# A nanobody against an OmpR/PhoB-type domain

The target is an OmpR/PhoB-type domain-containing protein from unclassified Chloroflexota.

Target sequence: MIRAYGIYRQGECYSSPLPPHNNNAVSSFLGGRLTINYAAHEVFLSEKKVKLTPIEYKILCQLATNQGAVVNNTDLLHRVWGPNYESDNELVKGSIHRLRHKMEDNPAIPEMILNERGVGYILRCSDSRQRPL

Starting nanobody, numbered sequentially along the chain: EVQLVESGGGLVQAGGSLRLSCAASGSTLGTALTRWYRQAPGKQRELVASIFSNDVTLYVDSVKGRFTISRDNAENTLYLQMNSLKPEDTAVYYCWDLNSLLGGESYWGQGTQVTVSS

Backbone model:
């Protein structure tokens, strides 16, 4: 799976219109390696459907809709757990850990869900490593 | 048991068109994600096009604007309309369906050969 819409276009991500305002919206990252159907709450990793908890799904969607920009911990807490959450970085860290175990080939060396040290998390929307699939 | 059977492949001159079909039996197509893949000799299988349960479609860059994926729910059949064919489109084309109604299992067709002569 070498060339898919959005993965080898000079490191750019591509998605249809952003949720939550379009139930028909989808996103595809890394040549179809990660695909999200927001209307159906479905996440696909290559040829497999991935079962995520509601929290894991919300985190993934926040990262995906930010299209390669960092989502800081405060924003993740607020958007995923609610406005009364603040400064609970361990809650975010624990949830990211569980998400990585479902999505990364090696969770200890993540390739998709990356940490921006001291700031937050980012979903890599481009594959700077040129690897055959 | 689920079967996916591709048809419509063949030999065509560059610039020509073909329409591939994938007829499903034993299950309903398109309950989650349905795709066309292709594999050229000596190369890895690659994604060509996707259609989701809500009929949203995605294409790889190399075929965008030339290929169209569609589904006929009444006929339980997936299609790939291929226009402006190029020699690099030569491959075995496979349909694939992930069926959420059957426990999330995915199924592959046997493939149909497409050969584009220059």
């Amino acid at each position: 799976m070498i060339r898919a819409y959005g993965i080898y276009r000079q490191g750019e991500c591509y998605s249809s219109p952003l949720p939550p305002h379009n139930n028909n919206a989808v996103s595809s990252f890394l040549g179809g390696r990660l695909t999200i159907n927001y209307a159906a709450h479905e996440v696909f990793l290559s040829e497999k459907k991935v079962k995520l908890t509601p929290i894991e799904y919300k985190i993934l969607c926040q990262l995906a809709t930010n299209q390669g920009a960092v989502v800081n911990n405060t924003d993740l807490l607020h958007r995923v757990w609610g406005p009364n959450y603040e400064s609970d970085n361990e809650l975010v860290k624990g949830s990211i850990h569980r998400l990585r175990h479902k999505m990364e080939d090696n969770p200890a060396i993540p390739e998709m869900i990356l940490n921006e040290r001291g700031v937050g998390y980012i979903l890599r929307c481009s594959d700077s490593r040129q690897r055959p699939l | 048991e689920v079967q996916l059977v591709e048809s419509g492949g063949g030999l065509v001159q560059a610039g020509g068109s073909l329409r591939l079909s994938c007829a499903a039996s034993g299950s309903t197509l398109g309950t989650a994600l349905t795709r066309w893949y292709r594999q050229a000799p000596g190369k890895q299988r690659e994604l060509v096009a996707s259609i989701f349960s809500n009929d949203v479609t995605l294409y790889v860059d190399s075929v965008k604007g030339r290929f169209t994926i569609s589904r006929d729910n009444a006929e339980n059949t997936l299609y790939l309309q291929m226009n402006s064919l190029k020699p690099e489109d030569t491959a075995v084309y496979y349909c694939w369906d992930l069926n959420s109604l059957l426990g999330g299992e995915s199924y592959w067709g046997q493939g149909t050969q497409v050969t584009v002569s220059s």

All structures and binding outcomes here are predicted by a model, and none has been measured.

## CDR2 and the target's Val26

What happens with F52I? The binder's Phe52, in CDR2, rests against the target's strand residues Val26, Thr35 and Asn37. The variant ranks worse than its parent, the best design so far, which here is the starting nanobody. It has no reliable pose to inspect, but a plausible inference is that a branched side chain cannot cover the strands as a flat ring does.

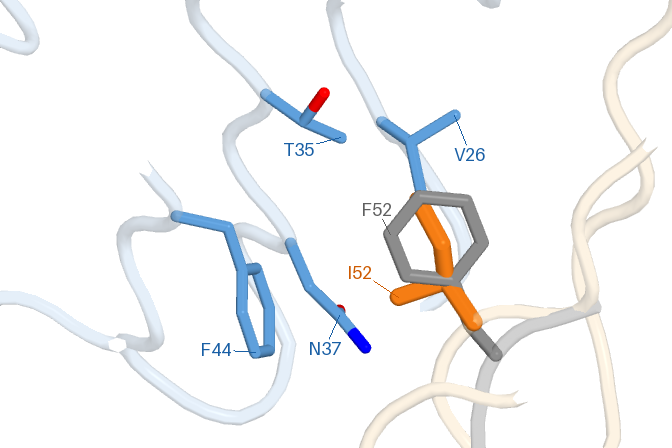
F52I is laid onto the parent's pose near Val26, Thr35, Asn37 and Phe44, with the old side chain gray, the new one orange and the target's residues blue. Here and below, any dashes link polar atoms that lie close in one sampled model; the discussion ignores those that don't recur across predictions.

How does V56L fare, lengthening a CDR2 side chain that leans on the target's Val26? Predicted affinity stays about level, and the parent is retained. The pose shifts, and Leu56 reaches the target's Asn24 and Ala25 as well as Val26. The binder's Phe52 now meets Phe44, its Asn54 hydrogen-bonds to Asn37, and its Leu58 touches Ser15. However, the binder's Tyr37 loses its hydrogen bond to the target's Glu47, so the gains and the loss may cancel.

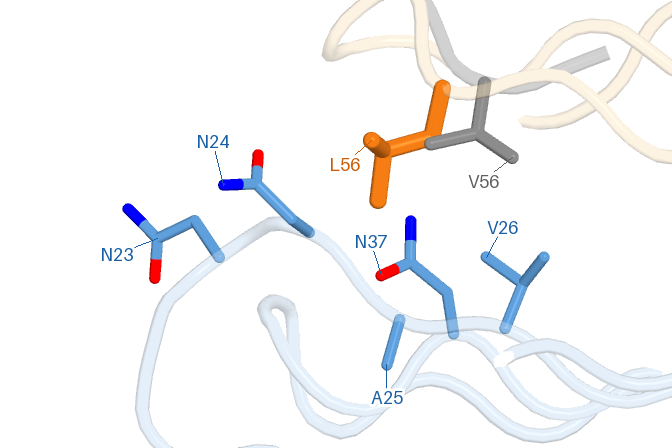
V56L is shown with the target's Asn23, Asn24, Ala25, Val26 and Asn37.

The binder's Leu58 also lies against the target's Val26, so what does L58A do? Computed binding goes down, and the model cannot place the variant with confidence. Alanine's methyl group is probably too short to keep that nonpolar contact.

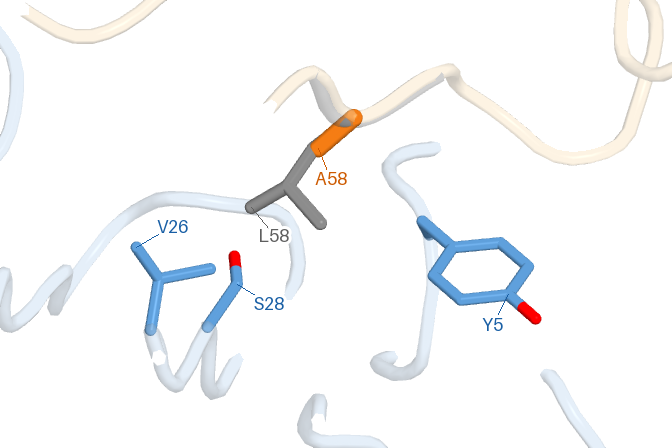
L58A is overlaid on the parent's pose beside the target's Tyr5, Val26 and Ser28.

## Around the target's Glu42 and Phe44

In CDR1, the binder's Ala32 sits against the ring of the target's Phe44. What should we expect from A32V? It scores below the parent and yields no dependable pose. More nonpolar surface might seem to suit a phenylalanine neighbor, but valine branches close to the backbone and may not fit here.

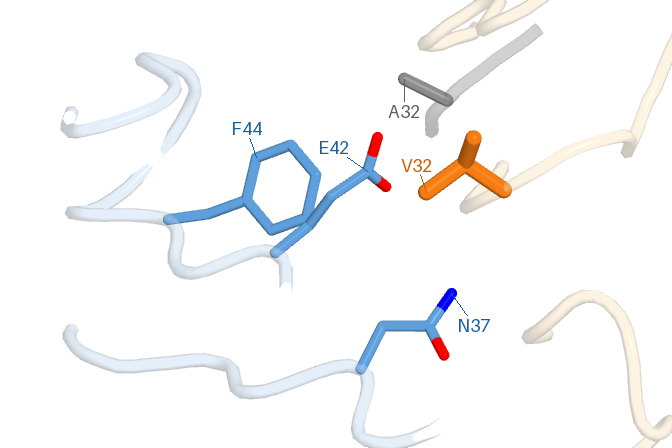
A32V is shown with the target's Asn37, Glu42 and Phe44.

The next step is S53F, at a CDR2 serine that only grazes the target's Asn37 and Glu42. How does an aromatic ring do there? Predicted affinity falls. With no trustworthy pose, we can only suspect that a bulky, oily group is poorly accommodated beside these polar side chains.

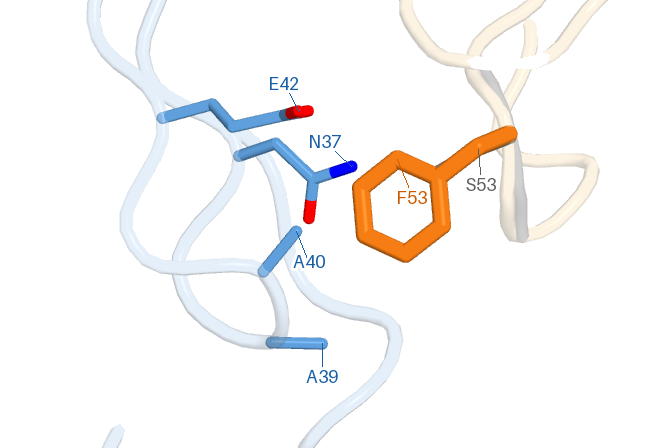
S53F is laid onto the parent's pose near the target's Asn37, Ala39, Ala40 and Glu42.

What about A32P, another replacement for the alanine touching the target's Phe44? This one ranks worse than the parent, and its placement is uncertain. Proline restricts the backbone and removes its amide hydrogen, either of which could disturb CDR1.

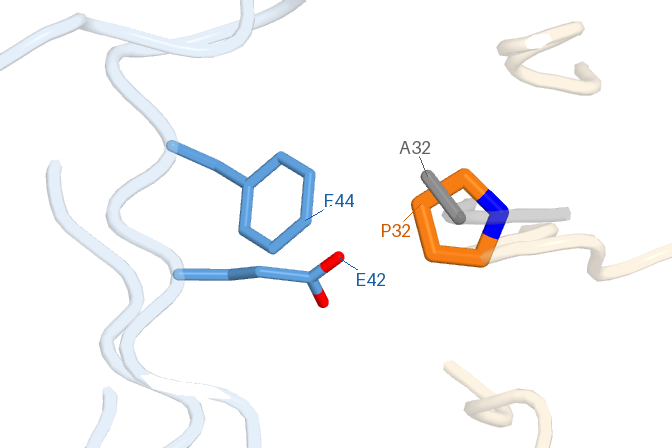
A32P is shown beside the target's Glu42 and Phe44.

In CDR3, the binder's Leu98 lies against the target's Phe44, Lys48 and Lys49. Does L98I, a swap between isomers, make a difference? Predicted affinity rises, and this variant becomes the parent. The pose shifts, yet Ile98 touches the same residues, so the contacts do not explain the gain. Its shape may fit better against the ring and the nonpolar stems of the lysines.

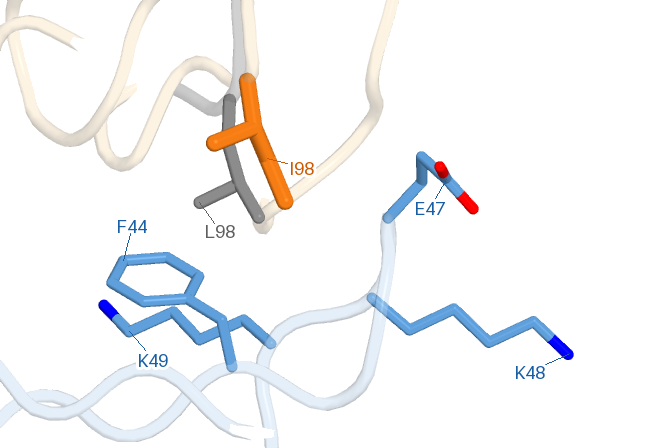
L98I is shown with the target's Phe44, Glu47, Lys48 and Lys49.

## CDR1 and CDR2 along the target's strands

With Ile98 in place, what does L58H do to the leucine resting on the target's Val26? The variant scores far below the parent, with no convincing pose. Histidine offers bulk, but as a polar ring. Taken with the alanine result, this suggests that the position needs both reach and nonpolar character.

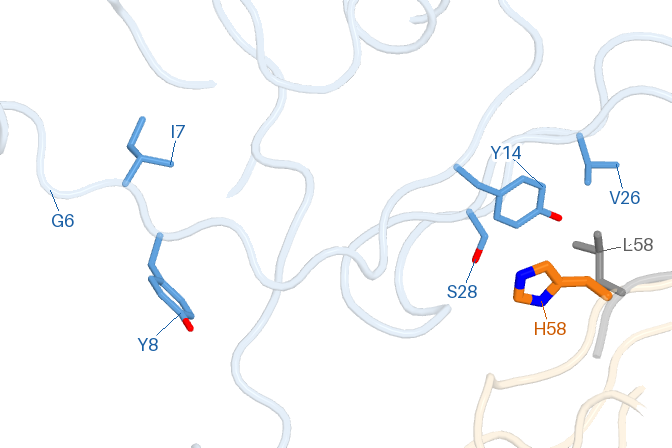
L58H is shown among the target's Gly6, Ile7, Tyr8, Tyr14, Val26 and Ser28.

And A32S, which adds a hydroxyl to the alanine beside the target's Phe44? Computed binding goes up, so Ser32 joins Ile98 in the parent. The serine forms a hydrogen bond to the target's Glu42. That offers a reading of all the changes tried here: serine stays small and can donate to the carboxylate, whereas valine and proline add bulk with no polar group.

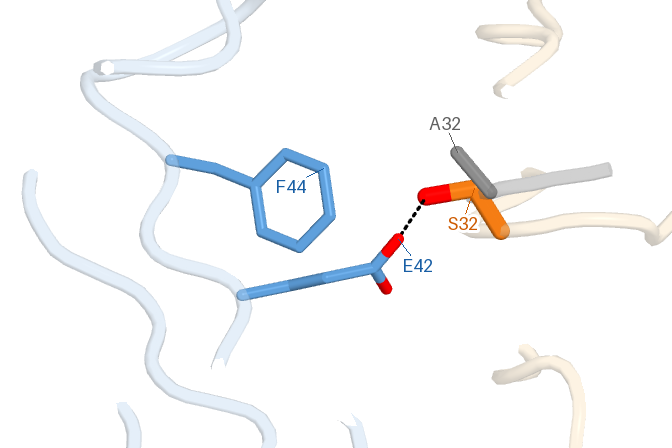
A32S is shown with the target's Glu42 and Phe44.

The binder's Asn54, in CDR2, makes only glancing contact with the target's Asn24, Asn37 and Ala39. How does N54Y compare? Predicted affinity falls sharply, and no pose is well supported. The ring may crowd the interface or distort the loop. As at position 53, a light contact need not mean there is room to fill.

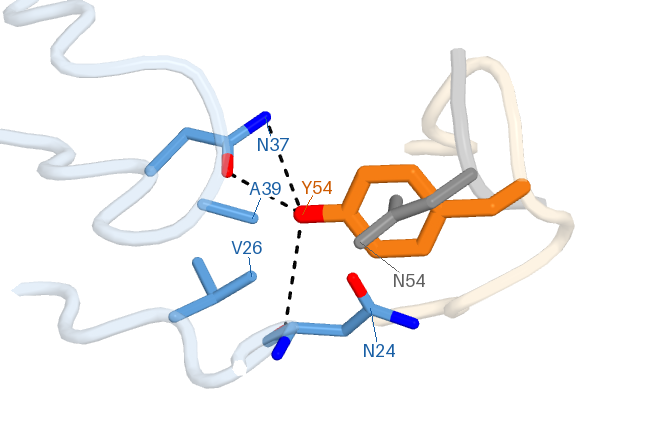
N54Y is shown near the target's Asn24, Val26, Asn37 and Ala39.

What does F52I do now that the parent carries Ser32 and Ile98? The binder's Phe52 still covers the target's Val26, Thr35 and Asn37. The variant ranks far worse and again has no settled pose. The retained changes do not appear to relieve the need for this ring.

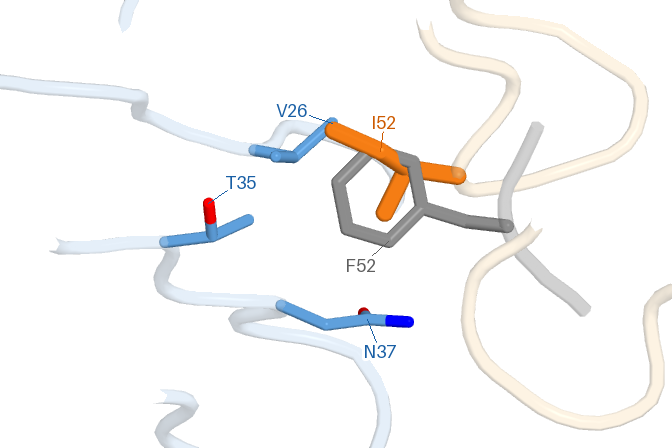
F52I is shown with the target's Val26, Thr35 and Asn37.

## The binder's nonpolar contacts

In the current parent, Ile98 touches the target's Phe44 and Lys49. What follows from I98K? Computed binding drops steeply, and the model offers no firm placement. The change probably weakens the packing against Phe44 while bringing a positive charge close to the target's lysines. Leucine and isoleucine pose neither problem.

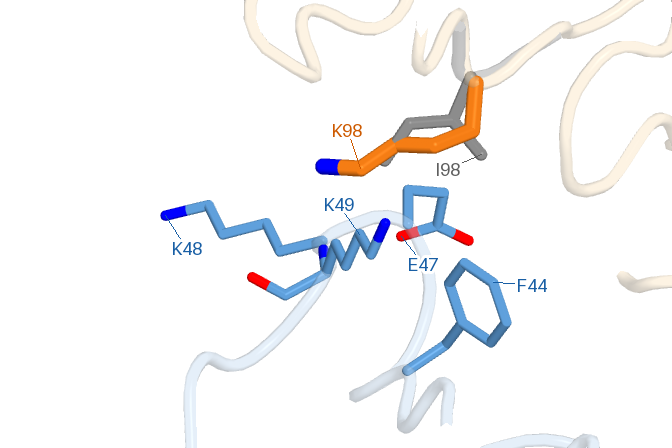
I98K is overlaid on the parent's pose by the target's Phe44, Glu47, Lys48 and Lys49.

The binder's Leu33, in CDR1, also presses on the target's Phe44. How does L33Y turn out, with a ring offered to a ring? It scores far below the parent and lacks a credible pose. Aromatic pairs need space and a suitable angle, and tyrosine may find neither where leucine fits.

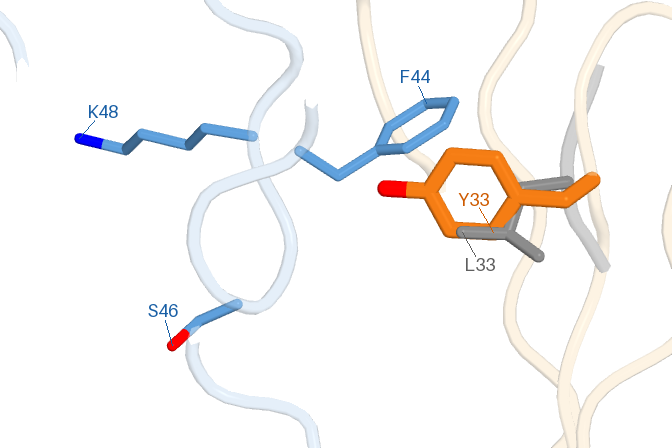
L33Y is laid onto the parent's pose near the target's Phe44, Ser46 and Lys48.

What if the ring over the target's Val26, Thr35 and Asn37 is enlarged, with F52W? Predicted affinity falls a long way, and the pose is unresolved. Since isoleucine also does poorly, the site seems to prefer phenylalanine's particular size and shape. Being nonpolar or aromatic is apparently not enough.

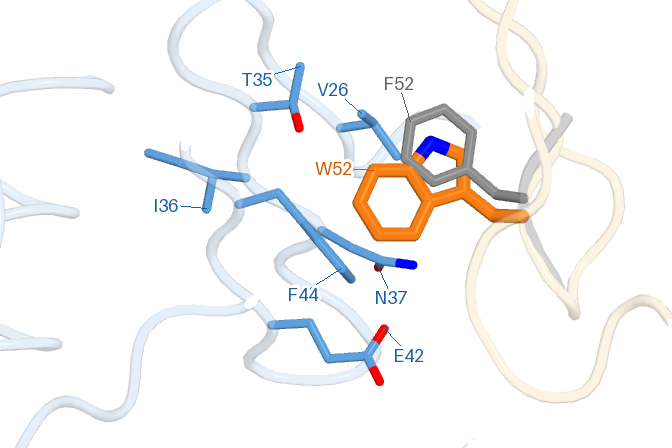
F52W is shown with the target's Val26, Thr35, Ile36, Asn37, Glu42 and Phe44.

## Polar contacts at Thr35 and the Ser46–Lys51 loop

The binder's Arg35, in CDR1, hydrogen-bonds to the target's Thr35 and to the backbone of Ser46. What is the effect of R35Y? The variant ranks far worse than the parent. The nanobody adopts a different pose, with Tyr35 against the target's His41. A rigid ring with a single hydroxyl presumably cannot reproduce the bridge that arginine makes.

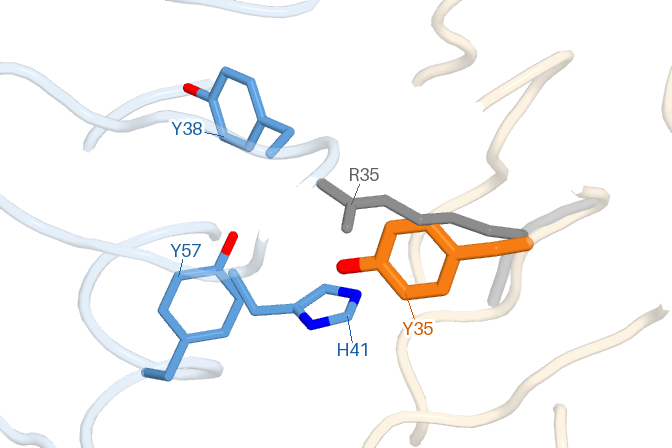
R35Y is shown with the parent laid onto the new pose, near the target's Tyr38, His41 and Tyr57.

Gly104 in the binder's CDR3 has no consistent contact with the target. What does G104D bring? Predicted affinity rises, and the change is carried into the parent. Asp104 lies against the target's Lys49 and forms salt bridges with Lys49 and Lys51, while the binder's Ser32 gains a hydrogen bond to Lys49. Charge pairing is the likely cause, and it agrees with the poor result for lysine at position 98.

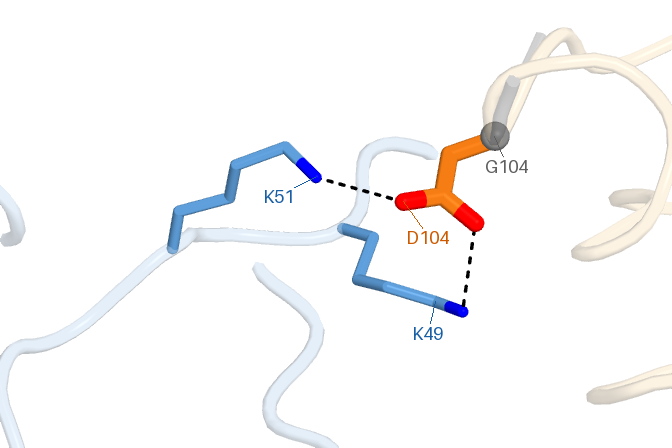
G104D is shown with the target's Lys49 and Lys51.

How does R35Q fare, putting a neutral amide in place of the arginine that links the target's Thr35 and Ser46? Computed binding goes down heavily. The pose shifts, and Gln35 merely brushes Ser46. The hydrogen bonds from the binder's Ser32 to Lys49 and from its Tyr37 to Glu47 are lost too. Together with the tyrosine result, this suggests that arginine's reach and multiple donors help hold the surrounding interface in position.

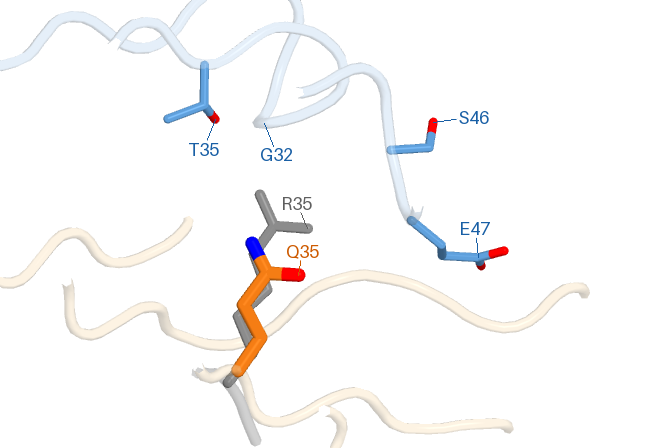
R35Q is shown with the target's Gly32, Thr35, Ser46 and Glu47.

## The whole interface

The best design is A32S/L98I/G104D, which ranks far better than the starting nanobody. Its predicted interface is of moderate confidence.

Final sequence: EVQLVESGGGLVQAGGSLRLSCAASGSTLGTSLTRWYRQAPGKQRELVASIFSNDVTLYVDSVKGRFTISRDNAENTLYLQMNSLKPEDTAVYYCWDINSLLGDESYWGQGTQVTVSS

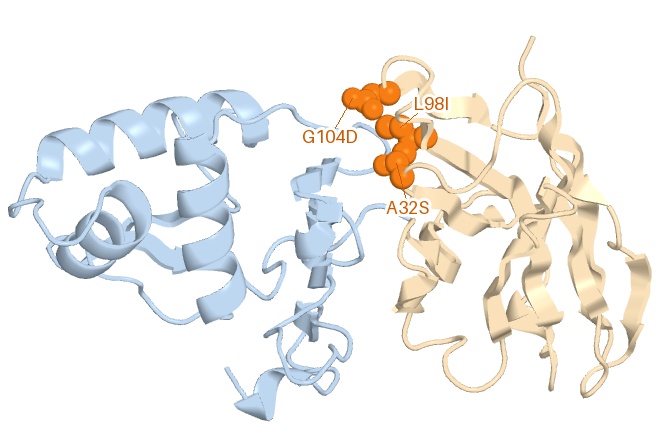
The final complex is shown with the target pale blue, the binder pale orange and the side chains that differ from the start as orange spheres.

So what does this target want from a binder? The predictions favor close-fitting nonpolar side chains over its strands. The binder's Phe52 covers Val26, Thr35 and Asn37, with Leu58 and Val56 also on Val26, and position 56 accepts leucine about equally well. Against the target's Phe44, they favor leucine at binder position 33 and isoleucine at 98.

Around that core, they favor well-placed polar groups: Arg35 to link the target's Thr35 and Ser46, a small Ser32 to bond with Glu42 and Lys49, and an acidic Asp104 facing Lys49 and Lys51.

Other modelled contacts are untested by any change. The binder's Tyr37, Trp96 and Trp108 gather at the target's Glu47, and its Gln44 meets Pro132 and Leu133. Its Asp61 forms a salt bridge with the target's Arg9, though the binder's Lys64 puts a like charge nearby.

The predictions argue against replacing the binder's Arg35 or Phe52, putting larger rings at 33, 53 or 54, and using valine or proline at 32. They also disfavor a short or polar side chain at 58, and a positive charge at 98 beside the target's lysines.